# Side-chain edits in a minibinder against canopy homolog 1

A binding site made largely of loops poses a double chemical problem: its exposed hydrophobic side chains need covering, while its backbone groups need hydrogen-bond partners wherever water is displaced. The site studied here, on protein canopy homolog 1 from Xenopus laevis, combined such loops with short helical stretches and scattered charges. The binder was a 64-residue, three-helix miniprotein. All structures and binding effects were predicted by computation, and none was measured experimentally.

Target sequence: KRDPILYCGACRALVDELLYEIRKVNPKKTVDVGSFRISPDGKQEQNKVPFAKSELYLTDVLEEICEKMNDYGLYVDPTTQEKSYKRFAPRDNEGIGSVDFKNFQFNPEESNSLKYACERVVEEHEDEVLSVITKENDNLADKLCTEETGLCKEYLHNEL

Starting binder: QSLEDFSEQQLFLIEIGRRLISRLRAAHGGNVSIEAQYDLLDRFLGDRSPAAAEYLKEEVRRAQ

Predicted complex (target, then binder):
Amino acid sequence: KRDPILYCGACRALVDELLYEIRKVNPKKTVDVGSFRISPDGKQEQNKVPFAKSELYLTDVLEEICEKMNDYGLYVDPTTQEKSYKRFAPRDNEGIGSVDFKNFQFNPEESNSLKYACERVVEEHEDEVLSVITKENDNLADKLCTEETGLCKEYLHNEL
Amino acid sequence: QSLEDFSEQQLFLIEIGRRLISRLRAAHGGNVSIEAQYDLLDRFLGDRSPAAAEYLKEEVRRAQ
Repeated sequence: KRDPILYCGACRALVDELLYEIRKVNPKKTVDVGSFRISPDGKQEQNKVPFAKSELYLTDVLEEICEKMNDYGLYVDPTTQEKSYKRFAPRDNEGIGSVDFKNFQFNPEESNSLKYACERVVEEHEDEVLSVITKENDNLADKLCTEETGLCKEYLHNEL
Repeated sequence: QSLEDFSEQQLFLIEIGRRLISRLRAAHGGNVSIEAQYDLLDRFLGDRSPAAAEYLKEEVRRAQ
């Protein structure tokens, strides 16, 4: 039986990292997809999507995205004792003052478990990931991780 | 202090500390003060492993 805290954490971290990779791409870069149509005036119409949300780009990003789980650690809320996985490492554009290591548990087994869970989520749910990331504009972690895959469940939310 | 003297857990912490220093330097184009790097190491390792913190501070100092 899978650890729901671990798999929910992996799913949410996966979305966080995907959104970061998407943000790094020039938003005006596009790619042609699908069938071509010819307008009544004889000119070819093309269907264009942002490259950052194309299946081509996203499947390439997914191949190595789980290595980013090394930037996440097990956080234990000091008040509630609730466990969750949170990013502890700064992004490229973040200053050191924003980083808070307090209440994190760091050990090799926790890091390896999160990476493994991420790899299972990607392997088992790639179609859902691509669908949510390409079709939705907000609350992507909730839409993927709670609604589409059930990896984060309301009973986990309500019980903790 | 030599790396062979550290436990597996301390070596893991050292690896994380190196990664954090690398990220700090990348964010500032390599123009980060030694004091900022020491502050990061103290915030990450000061209570977890003072020995690992001192090891990495010496590593940072040698790289200057």

A script chose the edits, and each variant was built on and compared with the running best, initially the starting binder. Below, residues numbered 70 or higher belong to the target, and all others to the binder.

## Arg48Val

Arg48Val weakened the modelled interaction. From helix 2, the arginine had hydrogen-bonded to the backbone of target Phe101 and Phe104 and rested against Phe106. Valine, short and without side-chain donors, made no lasting contact, which probably accounted for the loss.

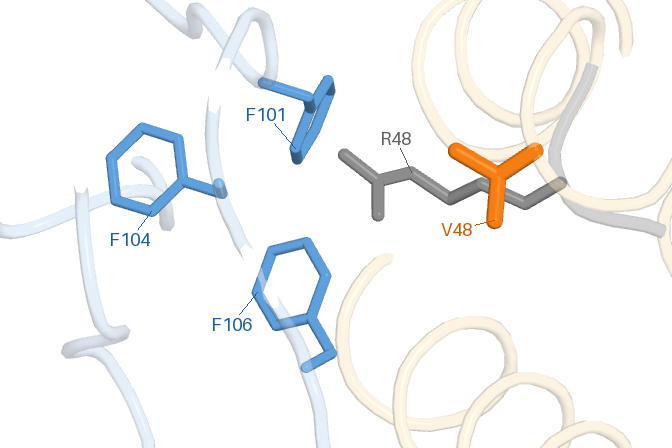
Arg48Val beside target Phe101, Phe104 and Phe106, with the old side chain in gray, the new one in orange and target residues in blue. Throughout, dashed lines are the polar contacts of just the one model drawn; a bond that most other predictions lack is treated as absent in the text.

## Leu24Met

Leu24Met left predicted affinity essentially unchanged. Both side chains reached from helix 1 to target Ile96, so the flexible thioether appeared to supply much the same hydrophobic surface as leucine. The edit was not retained.

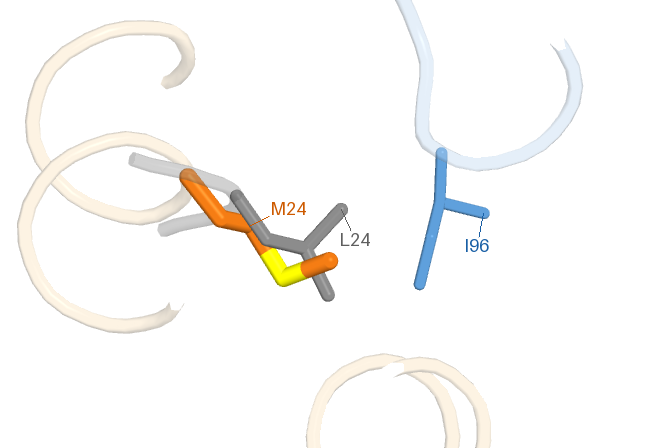
Leu24Met beside target Ile96.

## His28Arg + Ala36Trp + Phe44Leu

His28Arg + Ala36Trp + Phe44Leu scored level with the running best and was set aside. Arg28 in helix 1 and Trp36 in helix 2, at previously unengaged positions, only grazed target Gly95 and Ile96, respectively. Leu44 in helix 2 preserved the packing against Phe101 and Phe106, suggesting that this contact did not require an aromatic ring.

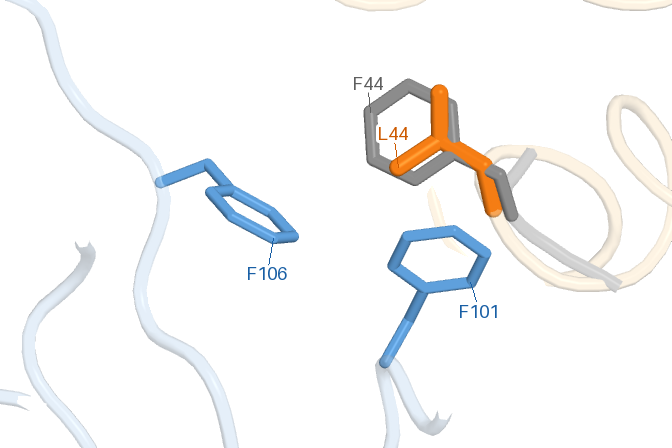
Phe44Leu with target Phe101 and Phe106.

## Ala36Trp + Phe44Leu + Asp47Pro

The calculation was indifferent to Ala36Trp + Phe44Leu + Asp47Pro, so the running best stood. Unlike alanine, Trp36 lay against target Gly95 and Ile96, while Leu44 kept both aromatic partners. Position 47, also in helix 2, made no stable contact before or after. Binder Leu24 lost its contact with Ile96, possibly offsetting the added packing.

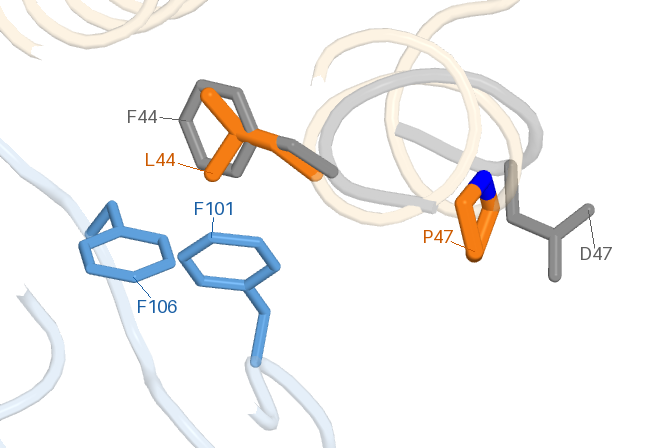
Phe44Leu and Asp47Pro, shown with target Phe101 and Phe106.

## Phe12Ala

Predicted affinity decreased with Phe12Ala. On helix 1, the phenyl ring had spanned target Phe106, Asn107, Pro108 and Ser111, whereas alanine reached only Pro108. This isolated edit implied that the ring's broad coverage mattered, and a new salt bridge between binder Arg23 and target Asp92 did not make up for it.

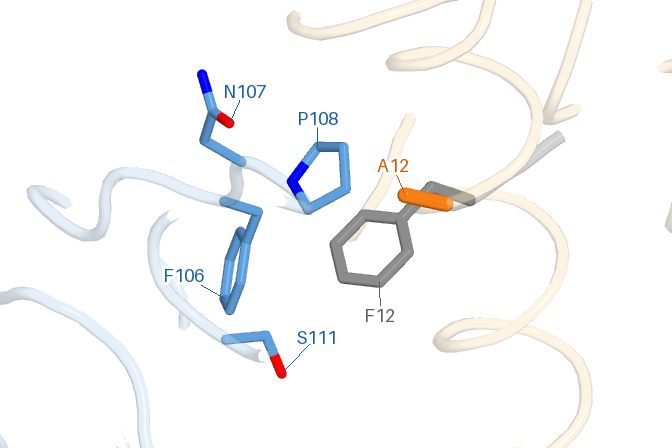
Phe12Ala with target Phe106, Asn107, Pro108 and Ser111.

## Arg48Tyr + Ala52Val + Arg61Lys

Arg48Tyr + Ala52Val + Arg61Lys scored below the running best. Tyr48 maintained the backbone hydrogen bonds to target Phe101 and Phe104 and packed against Phe101 as well as Phe106. Positions 52 and 61, in helix 3, stayed out of steady contact. The contacts did not explain the decline, and no single edit could be blamed.

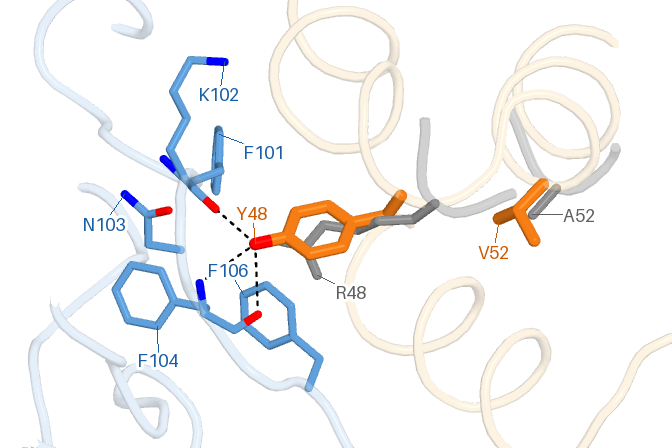
Arg48Tyr and Ala52Val with the target loop around Phe101, Phe104 and Phe106.

## Phe12Glu + Leu13Ile + Leu40Phe

Phe12Glu + Leu13Ile + Leu40Phe was strongly disfavored by the calculation. Previously, Phe12 had covered the patch around target Pro108, neighboring Leu13 had brushed Phe106, and Leu40 in helix 2 had met Ile96 and Phe101. The variant could not be placed reliably, leaving its contacts unknown. A carboxylate facing a largely nonpolar patch was one plausible cause, and crowding at position 40 another.

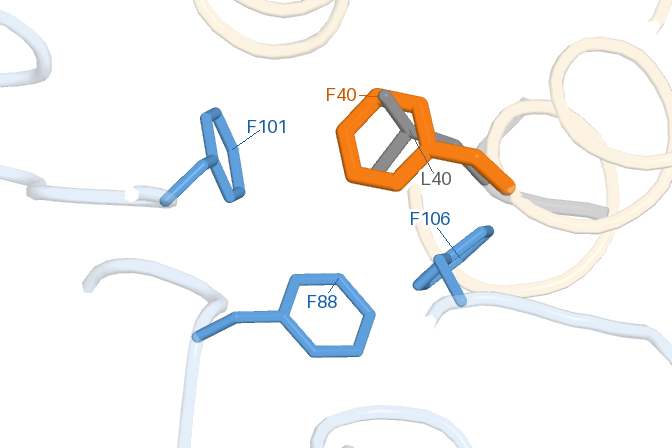
Leu40Phe with target Phe88, Phe101 and Phe106, the old binder superimposed on the new pose.

## Phe12Met + Arg23Phe + Phe44Val

The modelled interaction became weaker with Phe12Met + Arg23Phe + Phe44Val. Met12 no longer reached target Ser111, and Val44 kept Phe101 but lost Phe106. In helix 1, Arg23 had formed a salt bridge with target Asp71 and a hydrogen bond to the Pro90 backbone, despite lying near the positive Arg87. Phenylalanine exchanged these for packing against Pro90, Arg91 and Ile96. Backbone hydrogen bonds from binder Gln9 to Phe106 and Arg43 to Val99 also disappeared, so several losses may have contributed.

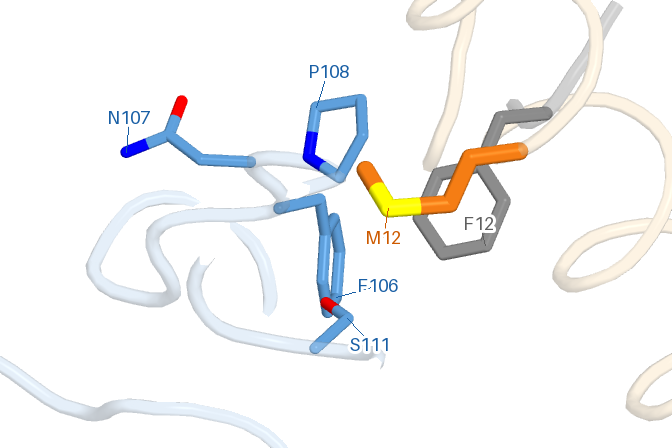
Phe12Met with target Phe106, Asn107, Pro108 and Ser111.

## Gln9Asn + Leu24Met + Arg48Ile

Gln9Asn + Leu24Met + Arg48Ile scored about the same as the running best and was not adopted. Ile48 gave up arginine's backbone hydrogen bonds but, unlike valine, still touched target Phe106. Asn9 in helix 1 kept the hydrogen bond to the Phe106 backbone and added packing against Asn107 and Pro108, while Met24 stayed on Ile96. The packing at positions 9 and 48 may have compensated for the missing bonds.

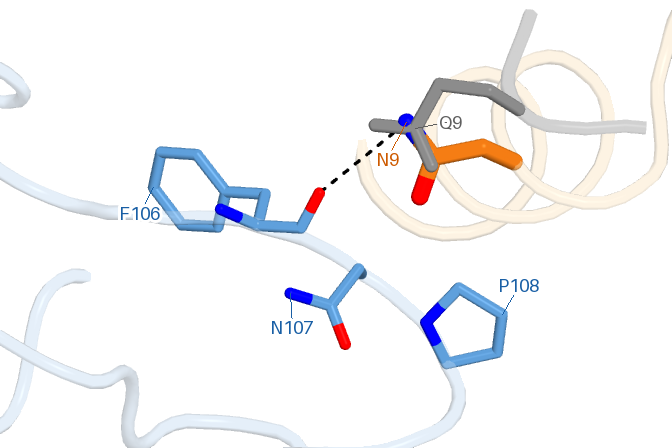
Gln9Asn with target Phe106, Asn107 and Pro108.

## Phe12Leu + Leu24Glu + Arg43Ile

With Phe12Leu + Leu24Glu + Arg43Ile, predicted affinity decreased. The binder shifted, and Leu12 met target Gln105 and Phe106 instead of extending across Pro108. Charged Glu24 lost the contact with hydrophobic Ile96. In helix 2, Arg43 had hydrogen-bonded to the Ile96 and Val99 backbone and lain against Phe101, whereas isoleucine only packed against Ile96. Binder Gln9 and Arg19 lost their backbone hydrogen bonds too, suggesting a disturbance spread across the interface.

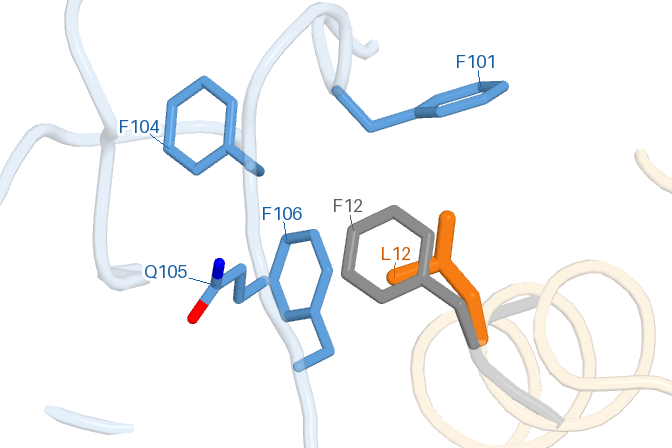
Phe12Leu with target Phe101, Phe104, Gln105 and Phe106, the old binder overlaid on the new pose.

## Ala26Lys

Ala26Lys made no appreciable difference to the modelled interaction. Lysine formed a salt bridge from helix 1 to target Asp92, where alanine had made no stable contact. The cost of desolvating and ordering the charged pair may have cancelled its attraction. The starting binder remained the running best.

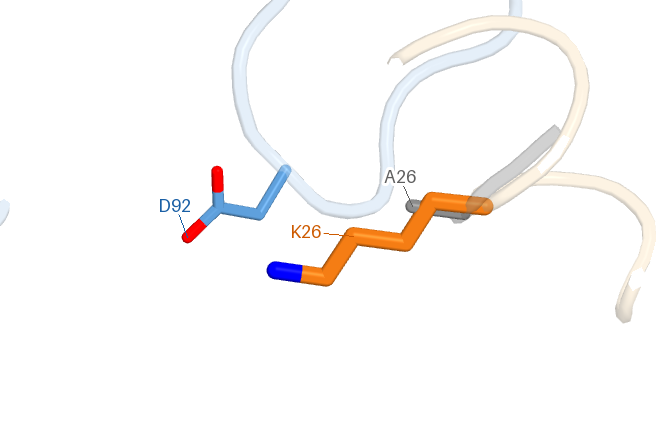
Ala26Lys beside target Asp92.

## Leu24Met + Ala36Trp + Phe44Leu

Leu24Met + Ala36Trp + Phe44Leu increased predicted affinity and became the running best. Trp36 added packing against target Ile96, which Met24 now only skimmed, and Leu44 retained Phe101 and Phe106. Binder Leu13 settled against Phe106, although it had also done so in disfavored variants. All three edits had appeared earlier in neutral variants, so the benefit seemed to depend on their combination, perhaps through a better fit around Ile96.

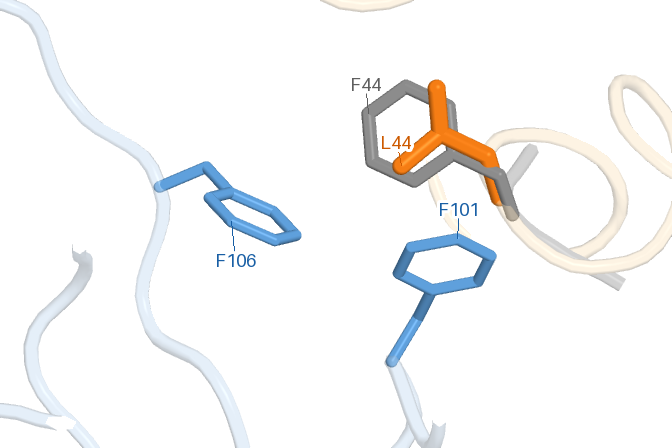
Phe44Leu beside target Phe101 and Phe106.

## Phe12Trp

The calculation disfavored Phe12Trp relative to the new running best. The indole kept target Phe106, Pro108 and Ser111, but both it and binder Gln9 lost contact with Asn107. Since enlarging and truncating Phe12 were each unfavorable, shape appeared to matter more here than hydrophobic bulk.

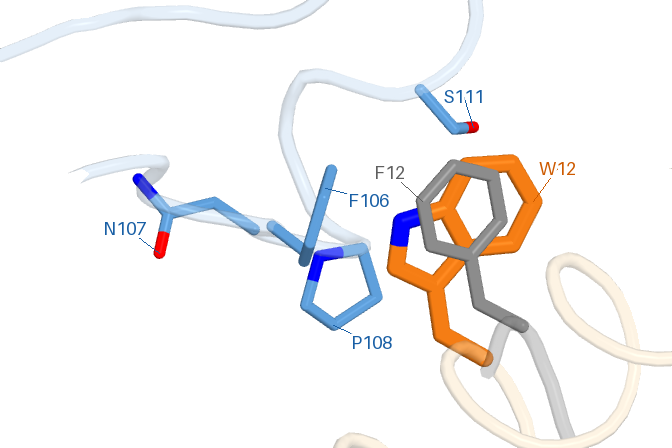
Phe12Trp with target Phe106, Asn107, Pro108 and Ser111.

## Glu15Asp + His28Arg + Ala53Leu

Glu15Asp + His28Arg + Ala53Leu strengthened the modelled interaction, and all three edits were carried forward. Arg28 hydrogen-bonded to the backbone of target Glu94, which the shorter histidine had not engaged. Positions 15 in helix 1 and 53 in helix 3 had no steady target contact in either form. The new bond was a plausible contributor, but His28Arg was never tested alone, and indirect effects of the other edits remained possible.

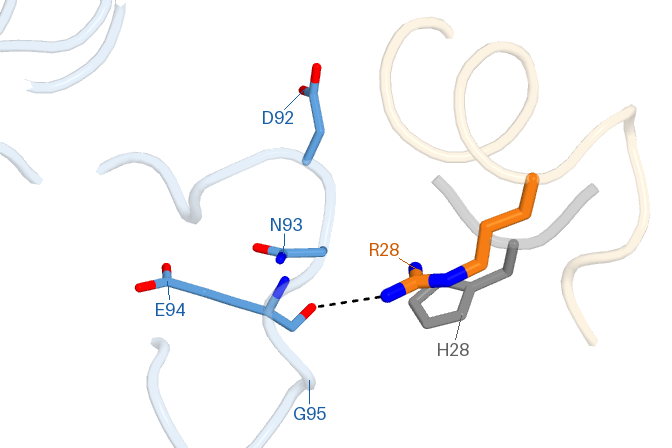
His28Arg with target Asp92, Asn93, Glu94 and Gly95.

## Trp36Glu

Predicted affinity held roughly steady with Trp36Glu, and tryptophan was kept. Glutamate lost the contact with target Ile96, and the salt bridge from binder Arg19 to Asp71 was among other losses. Meanwhile, binder Leu20 picked up Ile96 and Arg23 engaged Pro90. Tryptophan thus seemed dispensable in this background, possibly because other contacts compensated.

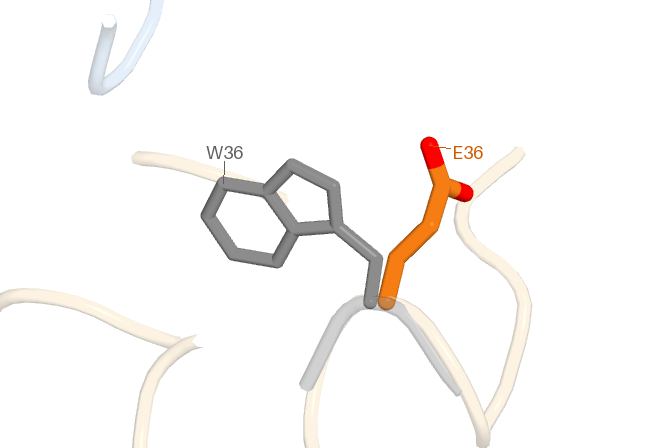
Trp36Glu, with the old binder superimposed on the new pose and no target residue near enough to be drawn.

## Glu54Ala

Glu54Ala scored slightly above the running best and was retained. Neither side chain at this helix 3 position made a stable target contact, so the interface offered no explanation. Alanine's high helix propensity may have played a part.

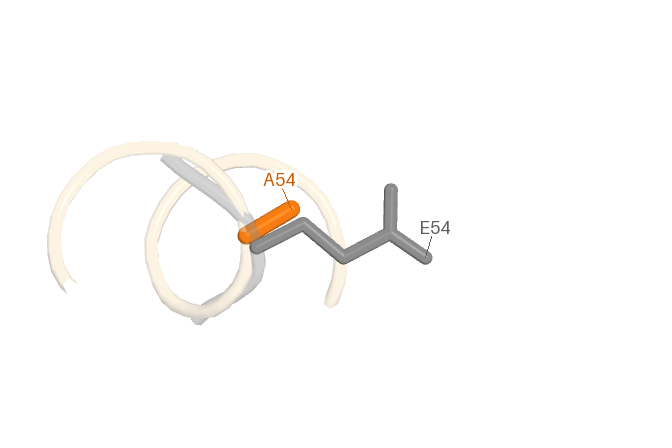
Glu54Ala, with no target residue close enough to be shown.

## The final design and what the predictions favored

The overall best carried Glu15Asp + Leu24Met + His28Arg + Ala36Trp + Phe44Leu + Ala53Leu + Glu54Ala. It scored far above the starting binder, and its interface was predicted with confidence.

Final binder: QSLEDFSEQQLFLIDIGRRLISRMRAARGGNVSIEWQYDLLDRLLGDRSPAALAYLKEEVRRAQ

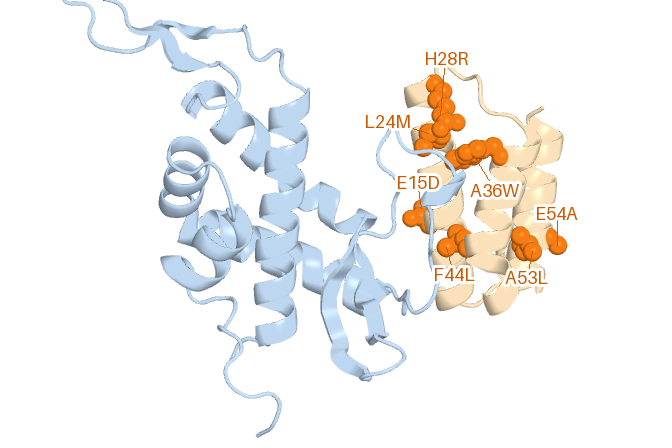
The final complex, with the target in pale blue, the binder in pale orange and side chains that differ from the start as orange spheres.

The predictions favored a hydrophobic binder face fitted to target Phe88, Ile96, Phe101, Phe106 and Pro108. Phenylalanine at position 12 was the clearest preference, since every variant replacing it scored lower. Leu13, Ile16, Leu20 and Leu40 supplied aliphatic packing, although none was tested individually. Leu44 was favored together with Trp36 and Met24, the last of which ended up against target Pro90.

Around this face, the favored designs used long polar side chains to reach the target backbone: Gln9 to Phe106, Arg19 to Asn70, Arg28 to Glu94, Arg43 to Ile96 and Val99, and Arg48 to Phe101 and Phe104. Arg19 and Arg23 also paired with target Asp71, whereas an extra salt bridge from position 26 brought no predicted gain. The calculations argued against resizing Phe12 or shortening Arg48 without compensating contacts. Less certainly, because the evidence came from combined edits, they also disfavored acidic side chains at positions 12 and 24 and hydrophobic replacements for Arg23 and Arg43.